# Shaping an antibody against a halobacterial CGCGG protein

Our target is a CGCGG family rSAM-modified RiPP protein from Halobacteria. The site we are looking at combines a few strands, a loop of cysteine and glycine, and a neighbouring charged patch.

Here is the target: MSTRDQQSDTERTAASETDESLPSFLDGDHDASWSANLERERYADDRETLIEHALAAIGRTDADYHVNLVTHPNHGTPEEYLEAPIHDHYPDAEASVVDQCGCGGYVYRVQQ

And here is the starting antibody Fv: VH: QITLKESGPTLVKPTQTLTLTCTVSGFSSKRYNDNWIRQPPGKALEWLGVIWYDDDKDYNAAFMSRLTITKDNSKNQVVLTMNNMDPVDTATYYCARSDDYIPRLTFFYWGQGTLVTVSS VL: DIQMTQSPSSLSASVGDRVTITCKASQDIDEELAWYQQKPGKAPKLLIYDADTRFTGVPDRFSGSGYGTDFTFTISSLQPEDIATYFCQQALETPATFGQGTKLEIK

Modelled complex:
């Protein structure tokens, strides 16, 4: 089996978690490089929430690893709207577009 | 625009080996996965296997003794080889591309398909 | 392997109707569910992935919902060009598995 288990590594939080406010990829920390799906319908017309969840995904990534922010194509290139917020919250992070997925979204890789 | 196209024989005799080639042109992400899927006439789609972007492979257990999937990146081709064909293997064969970023097993792009008939 | 069961197997409706198709997975697949449209003699086309996310270019009348084992696909106002077979597919793990399809016809 060669399928990567990035989404299956999400840790369950104890009973106080509200189940509808956060995507499952934010349920826990990641101790390997992974991809955060920011192409979901909830982000299509909501750049503010996309940015918020992008920043949260970076914060949940172990410093030895990177996160690929797979951004929704409705918002254009991620440098235009993610570079400044990322720099403000994570001054030492390096970020670049490394690919464009078959789904149309940009793959914006962030390494702290 | 990405285009996938299957090519190969449309008629194969029982016990023969089928070889199909999927040729991909147009835009392609760096981390794509190429799948073979078939559809017997009037029946549900059956996933056969995948070659992942890092050249690892997974096959459907029902077919794995007879399947090989390989790729040639210089020609942008993915090849299906299926041994010991039987009339029940008559189907339209598709290649389909998924993306390894997210989601990995969702088939964003399909070839037009090629009908392979297995009969004497 | 995860089994996908669709309901109904066929459906006849009028232009403008709301159409609902359901899909049940034999085990929990979170949101890893896709919906496809297949017209006669053509390859499938992806409509919805991750249960509720429309693929690029898919009209808003197509939508999906669900989590876990029970999923719903909806056409909010049926159009003549929507005549096709629709099927779900679990995308959680290999082997990818498909529902048997729902043949949609216009009255």
């Amino acid at each position: 089996m060669s399928t990567r288990d990035q989404q299956s590594d999400t840790e369950r939080t104890a009973a106080s978690e509200t189940d509808e406010s956060l995507p499952s990829f934010l349920d826990g920390d990641h101790d390997a490089s992974w991809s955060a799906n920011l192409e979901r319908e909830r982000y299509a017309d909501d750049r503010e929430t996309l940015i918020e969840h992008a920043l949260a995904a970076i914060g949940r990534t172990d410093a030895d690893y990177h996160v690929n922010l797979v951004t929704h194509p409705n918002h254009g290139t991620p440098e235009e709207y993610l570079e400044a917020p990322i720099h403000d919250h994570y001054p030492d992070a390096e970020a670049s577009v490394v690919d464009q997925c078959g789904c149309g979204g940009y793959v914006y890789r962030v390494q702290q | 625009q990405i285009t996938l196209k299957e090519s190969g024989p449309t008629l194969v005799k029982p016990t023969q080996t089928l070889t199909l080639t999927c040729t991909v042109s147009g835009f392609s992400s760096k981390r794509y996965n190429d799948n073979w899927i078939r559809q017997p006439p009037g029946k549900a789609l059956e996933w056969l296997g995948v070659i992942w972007y890092d050249d690892d492979k997974d096959y459907n257990a029902a077919f794995m003794s007879r399947l090989t999937i390989t790729k040639d990146n210089s020609k942008n081709q993915v090849v299906l080889t299926m041994n010991n064909m039987d009339p029940v293997d008559t189907a339209t064969y598709y290649c389909a591309r998924s993306d390894d970023y997210i989601p990995r097993l969702t088939f964003f792009y399909w070839g037009q398909g090629t009908l392979v008939t297995v009969s004497s | 392997d995860i089994q996908m069961t669709q309901s109904p197997s066929s459906l006849s409706a009028s232009v403008g109707d709301r159409v609902t198709i359901t899909c049940k997975a034999s085990q929990d697949i979170d949101e890893e569910l896709a919906w496809y449209q297949q017209k006669p003699g053509k390859a499938p086309k992806l409509l919805i992935y991750d249960a509720d996310t429309r693929f690029t270019g898919v009209p808003d009348r197509f939508s999906g919902s669900g989590y876990g084992t029970d999923f719903t696909f909806t056409i909010s106002s049926l159009q003549p060009e929507d005549i096709a077979t629709y099927f779900c597919q679990q995308a959680l793990e290999t082997p990818a598995t498909f529902g048997q399809g729902t043949k949609l016809e216009i009255k």

Every structure and outcome that follows is predicted by computation, not measured. Numbering runs sequentially along each chain.

At the start, heavy-chain Tyr101 lies against target Asn68, Asp99 and Val107, while heavy-chain Phe108 meets target Cys103. Light-chain Glu31 and Asp52 form salt bridges with target Arg40, and light-chain Arg54 pairs with target Glu41. We compare each candidate with the current lead, initially this design.

## Heavy-chain Leu58 and Glu104

We begin with leucine in place of Asp58 in CDR-H2 and glutamate in place of Arg104 in CDR-H3. The candidate ranks lower. Asp58 has no steady contact and Arg104 only grazes target Arg4, so the old contacts hardly explain why the mutant cannot be placed reliably.

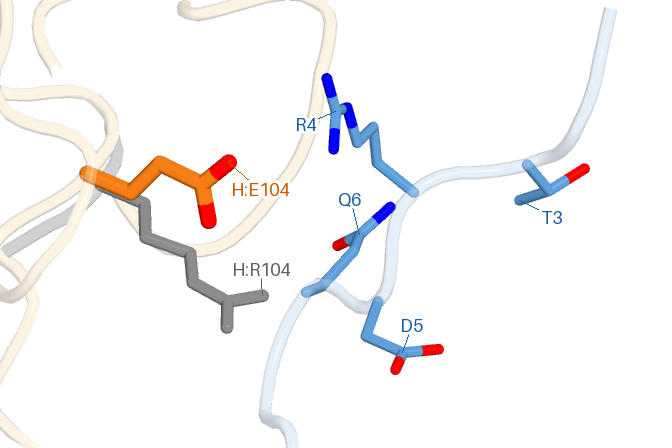
Heavy-chain glutamate (orange) in place of Arg104 (gray), with target Thr3, Arg4, Asp5 and Gln6 (blue). Dashes in these pictures mark polar contacts in a single prediction; a bond that most other predictions lack is treated as absent in the text.

## Heavy-chain His53

With histidine in place of Tyr53 in CDR-H2, predicted affinity holds level. Neither ring engages the target steadily. Light-chain Tyr49 gains packing against target Glu39 and Cys103, without evident benefit.

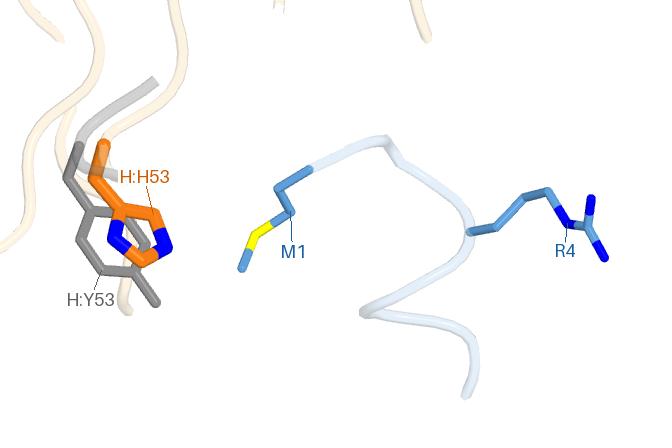
Histidine in place of heavy-chain Tyr53, with target Met1 and Arg4.

## Heavy-chain Glu54 and light-chain Gly94

Next come glutamate in place of Asp54 in CDR-H2 and glycine in place of Thr94 in CDR-L3. The ranking is about the same. Asp54 merely brushes target Arg4, and neither replacement holds a contact, suggesting both positions are peripheral.

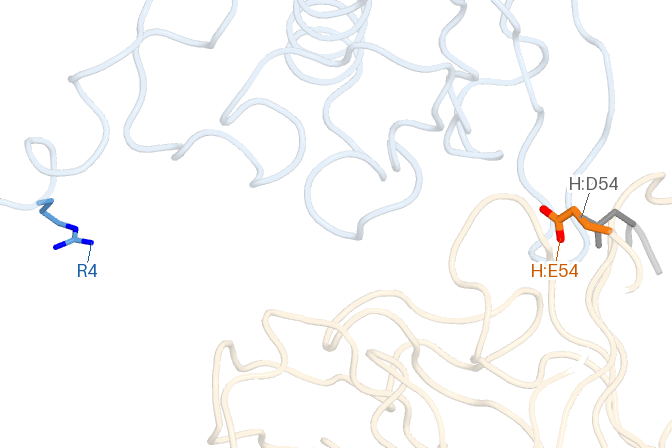
Glutamate in place of heavy-chain Asp54, with target Arg4.

## Heavy-chain Asp108 and light-chain Trp49

Take aspartate in place of Phe108 in CDR-H3 and tryptophan in place of framework Tyr49. Predicted affinity falls, and the binding arrangement becomes uncertain. Both original rings lie near target Cys103, where added charge or bulk may fit poorly.

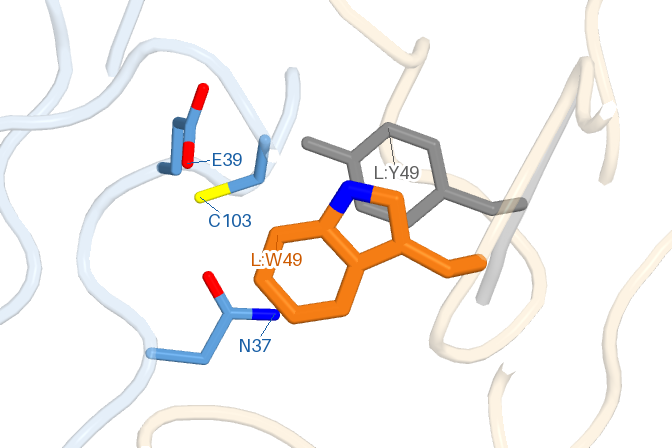
Tryptophan in place of light-chain Tyr49, with target Asn37, Glu39 and Cys103.

## Heavy-chain Thr31 and light-chain Asp31

Threonine in place of Arg31 in CDR-H1, with aspartate in place of Glu31 in CDR-L1, ranks lower. Originally the arginine sits near the similarly charged target Arg109, and the glutamate pairs with target Arg40. No dependable complex emerges, and we cannot assign the loss to either mutation.

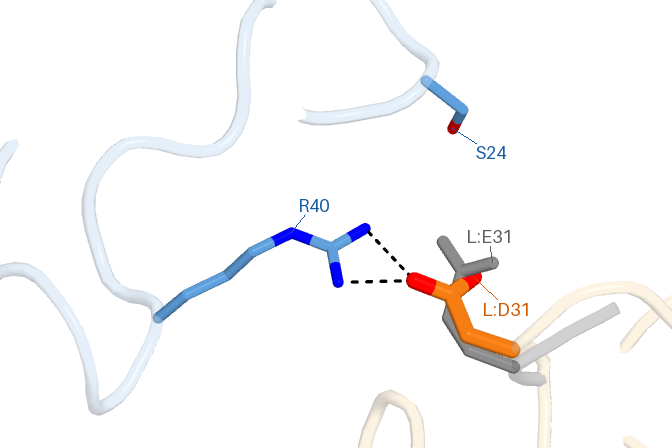
Aspartate in place of light-chain Glu31, with target Ser24 and Arg40.

## Light-chain Asp32 and Asp49

Now aspartate stands in place of both Glu32 in CDR-L1 and framework Tyr49. Predicted affinity falls, with no reliable placement. Glu32 has no steady partner, but Tyr49 skims target Glu39 and Cys103, so an acid there might be repelled by that glutamate.

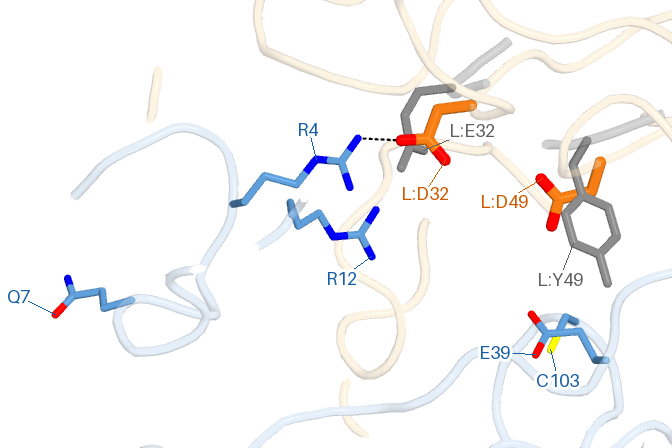
Aspartates in place of light-chain Glu32 and Tyr49, with target Arg4, Glu39 and Cys103.

## Heavy-chain Leu108

Leucine in place of Phe108 ranks about level. The antibody shifts, and leucine rests on target Gly102, whereas phenylalanine rests on Cys103. A smaller hydrophobic side chain apparently serves as well as the ring.

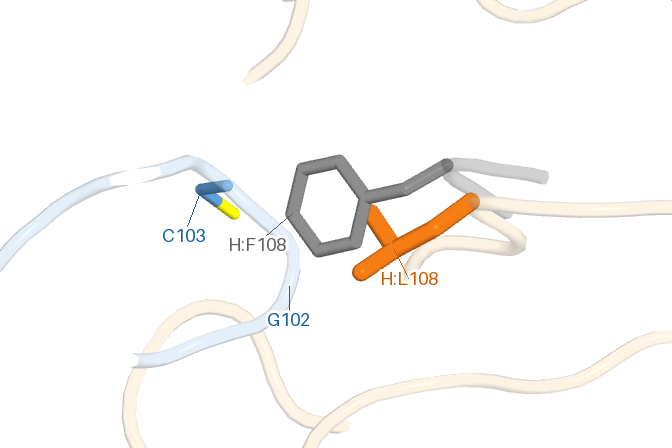
Leucine in place of heavy-chain Phe108, with target Gly102 and Cys103.

## Heavy-chain His108

And histidine in place of Phe108? Predicted affinity is essentially unchanged. The complex rearranges and histidine makes no lasting contact, so this position's packing against target Cys103 seems dispensable here.

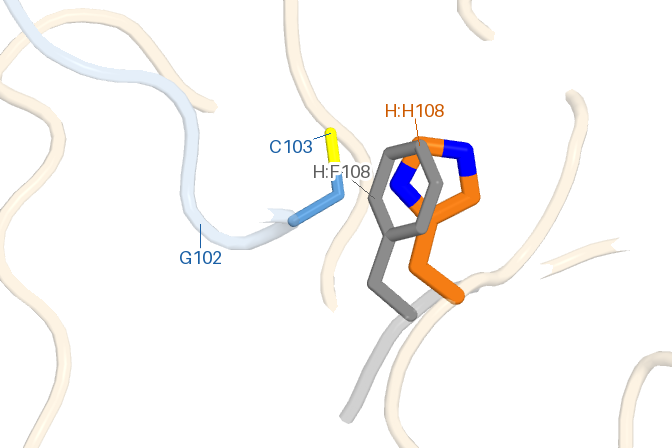
Histidine in place of heavy-chain Phe108, with target Gly102 and Cys103.

## Heavy-chain Lys101 and light-chain Gln94

With lysine in place of Tyr101 in CDR-H3 and glutamine in place of Thr94 in CDR-L3, the candidate ranks far lower. Its placement is unresolved. Tyrosine covers target Asn68, Asp99 and Val107 and hydrogen-bonds to that aspartate, a combination that flexible, charged lysine probably cannot reproduce. Thr94 has no steady contact, though its mutation could contribute.

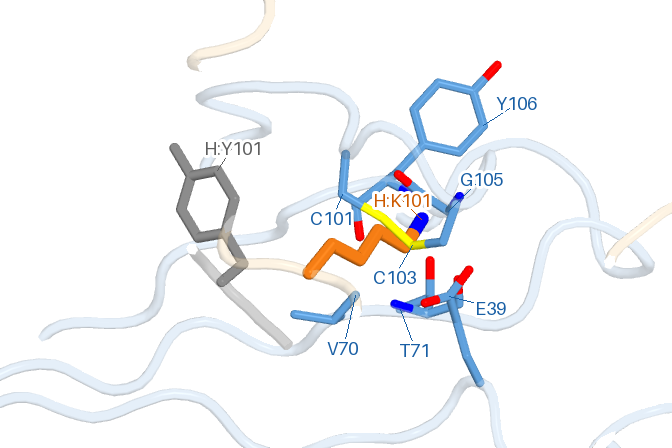
Lysine in place of heavy-chain Tyr101, overlaid on the earlier pose, with target Glu39, Val70, Cys101 and Cys103.

## Heavy-chain Leu52 and Met101

Here we have leucine in place of Trp52 in CDR-H2 and methionine in place of Tyr101. Predicted affinity falls sharply, leaving no trustworthy arrangement. Trp52 has no regular target partner. Methionine is hydrophobic but lacks tyrosine's flat ring and hydroxyl, which may be what the target strands require.

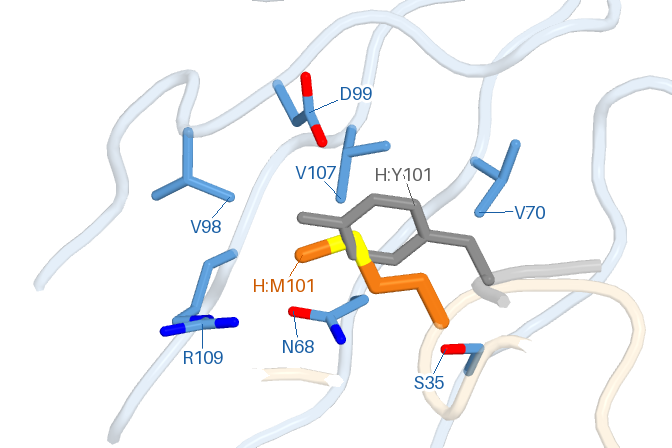
Methionine in place of heavy-chain Tyr101, with target Asn68, Asp99 and Val107.

## Heavy-chain Thr52

Threonine in place of Trp52 leaves the ranking much the same. The antibody moves, but neither residue holds the target. That tolerance points toward Tyr101 as the source of the previous loss. Our current lead is still the starting design.

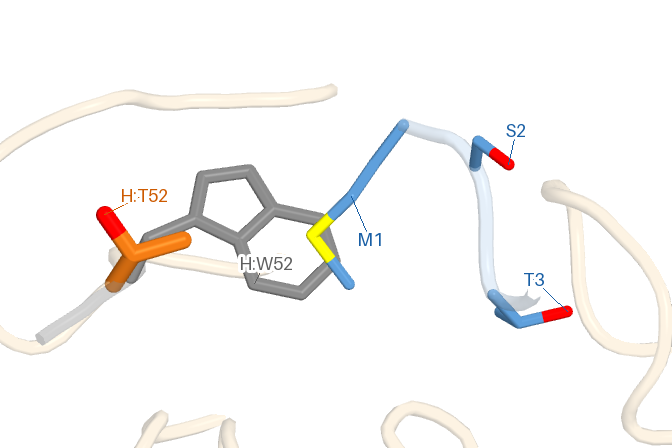
Threonine in place of heavy-chain Trp52, with target Met1, Ser2 and Thr3.

## Heavy-chain Pro32 and light-chain Asp31

Proline in place of Tyr32 in CDR-H1, with aspartate in place of Glu31 in CDR-L1, ranks higher. Both mutations enter the current lead.

Neither the tyrosine nor the proline contacts the target steadily, and the shorter acid keeps its salt bridge to target Arg40 while giving up packing. As the antibody shifts, light-chain Arg54 gains a backbone hydrogen bond to target Glu41, and light-chain Phe55 settles against target Cys103. Proline may reshape its loop, but neither mutation is tested alone.

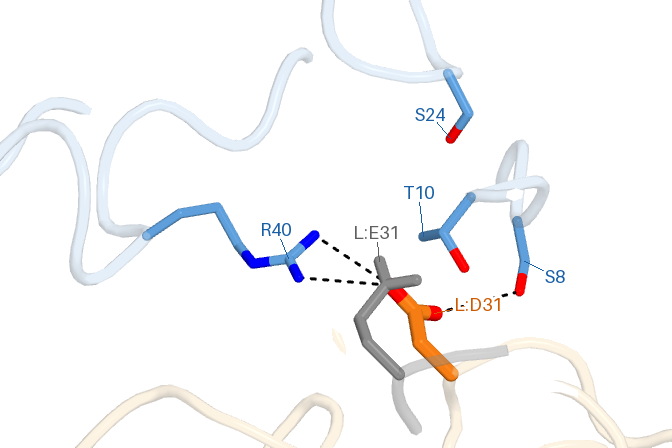
Aspartate in place of light-chain Glu31, with target Ser8, Thr10, Ser24 and Arg40.

## Heavy-chain Glu100 and Gln108

Within CDR-H3, consider glutamate in place of Asp100 and glutamine in place of Phe108. Predicted affinity falls steeply, and no convincing complex forms. Asp100 has no stable contact, while Phe108 touches target Cys103. Since histidine loses that contact harmlessly in the starting design, a disturbed loop shape may be involved.

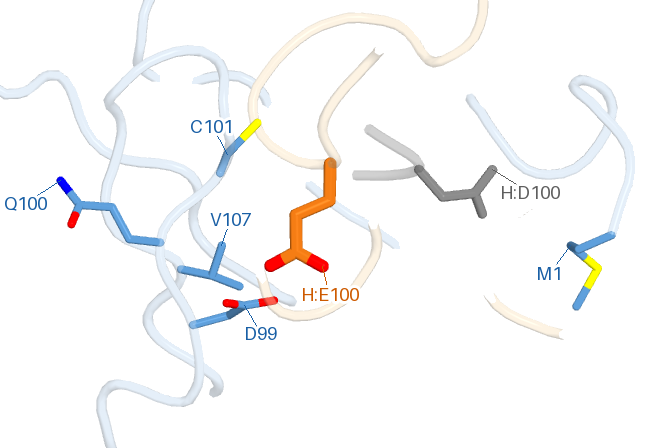
Glutamate in place of heavy-chain Asp100, overlaid on the earlier pose, with target Asp99, Gln100 and Cys101.

## Heavy-chain Lys104 and light-chain His55

This candidate has lysine in place of Arg104 in CDR-H3 and histidine in place of Phe55 in CDR-L2. It ranks lower. Neither residue at 104 engages the target steadily. Phenylalanine's packing against target Cys103 gives way to a glancing touch on Gly102, so the more polar histidine is a plausible cause.

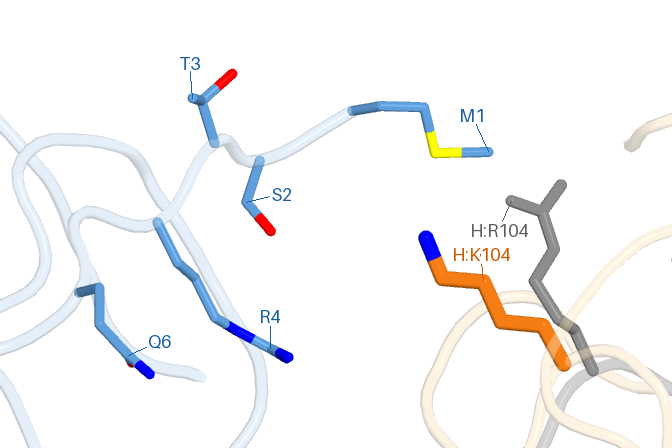
Lysine in place of heavy-chain Arg104, with target Met1 through Arg4 and Gln6.

## Heavy-chain Ser104

With serine in place of Arg104, predicted affinity rises sharply, and this becomes the current lead. Neither side chain has a steady target contact. In the shifted complex, heavy-chain Asp99 gains packing against target Gly102, while heavy-chain Ile102 leaves target Asn37 and Val70. These exchanges do not clearly explain the gain; perhaps a small, neutral residue lets CDR-H3 settle better.

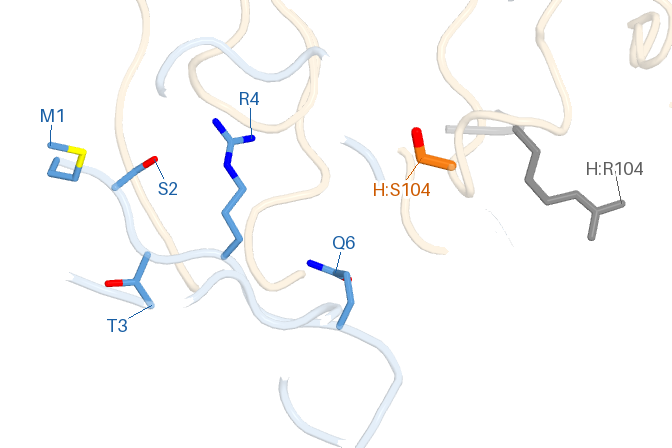
Serine in place of heavy-chain Arg104, with target Met1 through Arg4 and Gln6.

## Heavy-chain His103

Next door, histidine in place of Pro103 ranks far lower. Proline scarcely reaches target Asn37, whereas histidine hydrogen-bonds to target Glu39 and presses against Cys103. However, heavy-chain Tyr101 and Ile102 both lose target Cys101. Proline's rigidity probably positions its neighbours, a service the new contacts cannot replace.

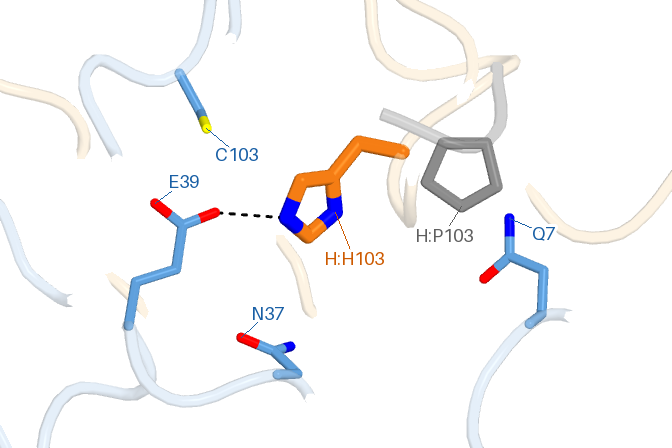
Histidine in place of heavy-chain Pro103, with target Asn37, Glu39 and Cys103.

## Heavy-chain Asp102 and light-chain His52

Now take aspartate in place of Ile102 in CDR-H3 and histidine in place of Asp52 in CDR-L2. Predicted affinity falls a long way, and the binding geometry is uncertain. Isoleucine nestles against target Glu39, Cys101 and Cys103, where an acid could sacrifice hydrophobic packing and add repulsion. Light-chain Asp52 only brushes target Glu41, although we cannot exclude its role.

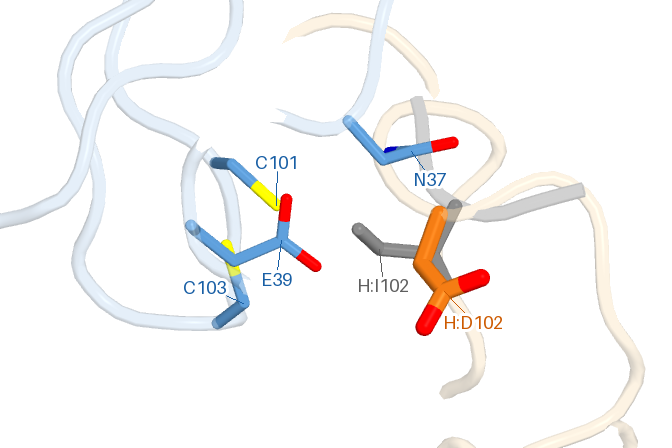
Aspartate in place of heavy-chain Ile102, overlaid on the earlier pose, with target Glu39, Cys101 and Cys103.

## Heavy-chain Ala31

Alanine in place of Arg31 in CDR-H1 ranks much lower. It removes a positive charge near target Arg109 and only grazes target Asp99, so local charge does not explain the result. The antibody shifts, costing heavy-chain Asp99 its packing on target Gly102 and light-chain Arg54 its backbone bond to target Glu41. Arginine may help maintain the overall orientation, which would also fit the earlier threonine candidate.

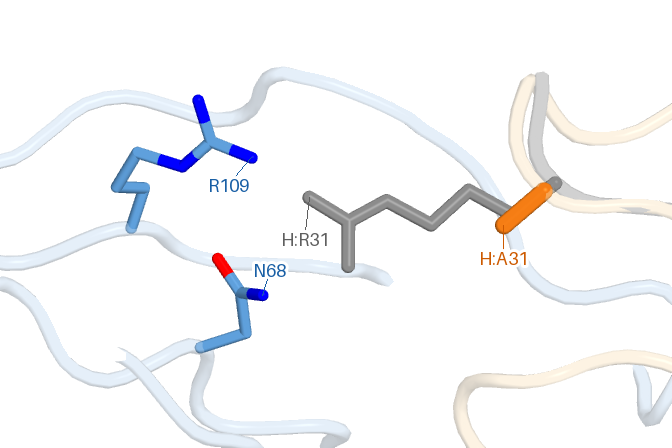
Alanine in place of heavy-chain Arg31, with target Asn68 and Arg109.

## Heavy-chain Pro32 and Ser104 with light-chain Asp31

The best design carries these three mutations and ranks far higher than the start, with a confidently predicted interface.

Here is its sequence: VH: QITLKESGPTLVKPTQTLTLTCTVSGFSSKRPNDNWIRQPPGKALEWLGVIWYDDDKDYNAAFMSRLTITKDNSKNQVVLTMNNMDPVDTATYYCARSDDYIPSLTFFYWGQGTLVTVSS VL: DIQMTQSPSSLSASVGDRVTITCKASQDIDDELAWYQQKPGKAPKLLIYDADTRFTGVPDRFSGSGYGTDFTFTISSLQPEDIATYFCQQALETPATFGQGTKLEIK

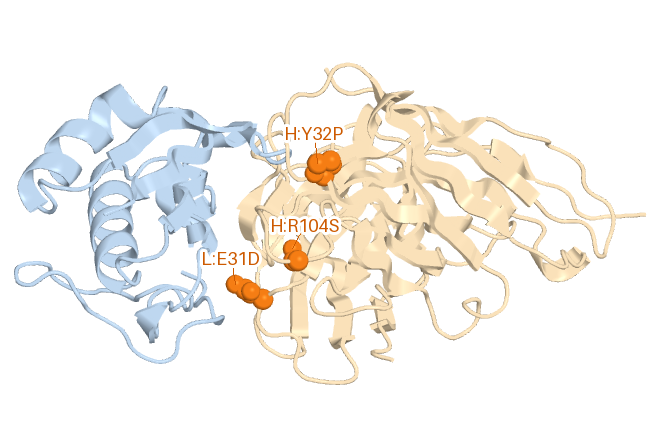
The whole final complex, with the target pale blue, the antibody pale orange and the changed side chains as orange spheres.

So what does this target want? On the heavy chain, the predictions favor a hydrogen-bonding aromatic, Tyr101, against the target strands, and a hydrophobic Ile102 beside target Cys101 and Cys103. Heavy-chain Lys30, Asp99 and Tyr109 add hydrogen bonds to the target backbone, though none is varied here. Supporting positions matter too: the predictions prefer heavy-chain Arg31, a rigid Pro103 and a small, neutral Ser104.

On the light chain, the favored design matches charges, with Asp31 and Asp50 facing target Arg40 and Arg54 facing target Glu41. Its aromatic Tyr49 and Phe55 meet target Glu39 and Cys103, respectively.

With the caution that paired mutations deserve, the predictions discourage acids at heavy-chain 102 and 108 or light-chain 49, and the loss of heavy-chain Tyr101. They also warn against judging a mutation by its own contacts, since adding a hydrogen bond or removing an apparent repulsion can still lower predicted affinity.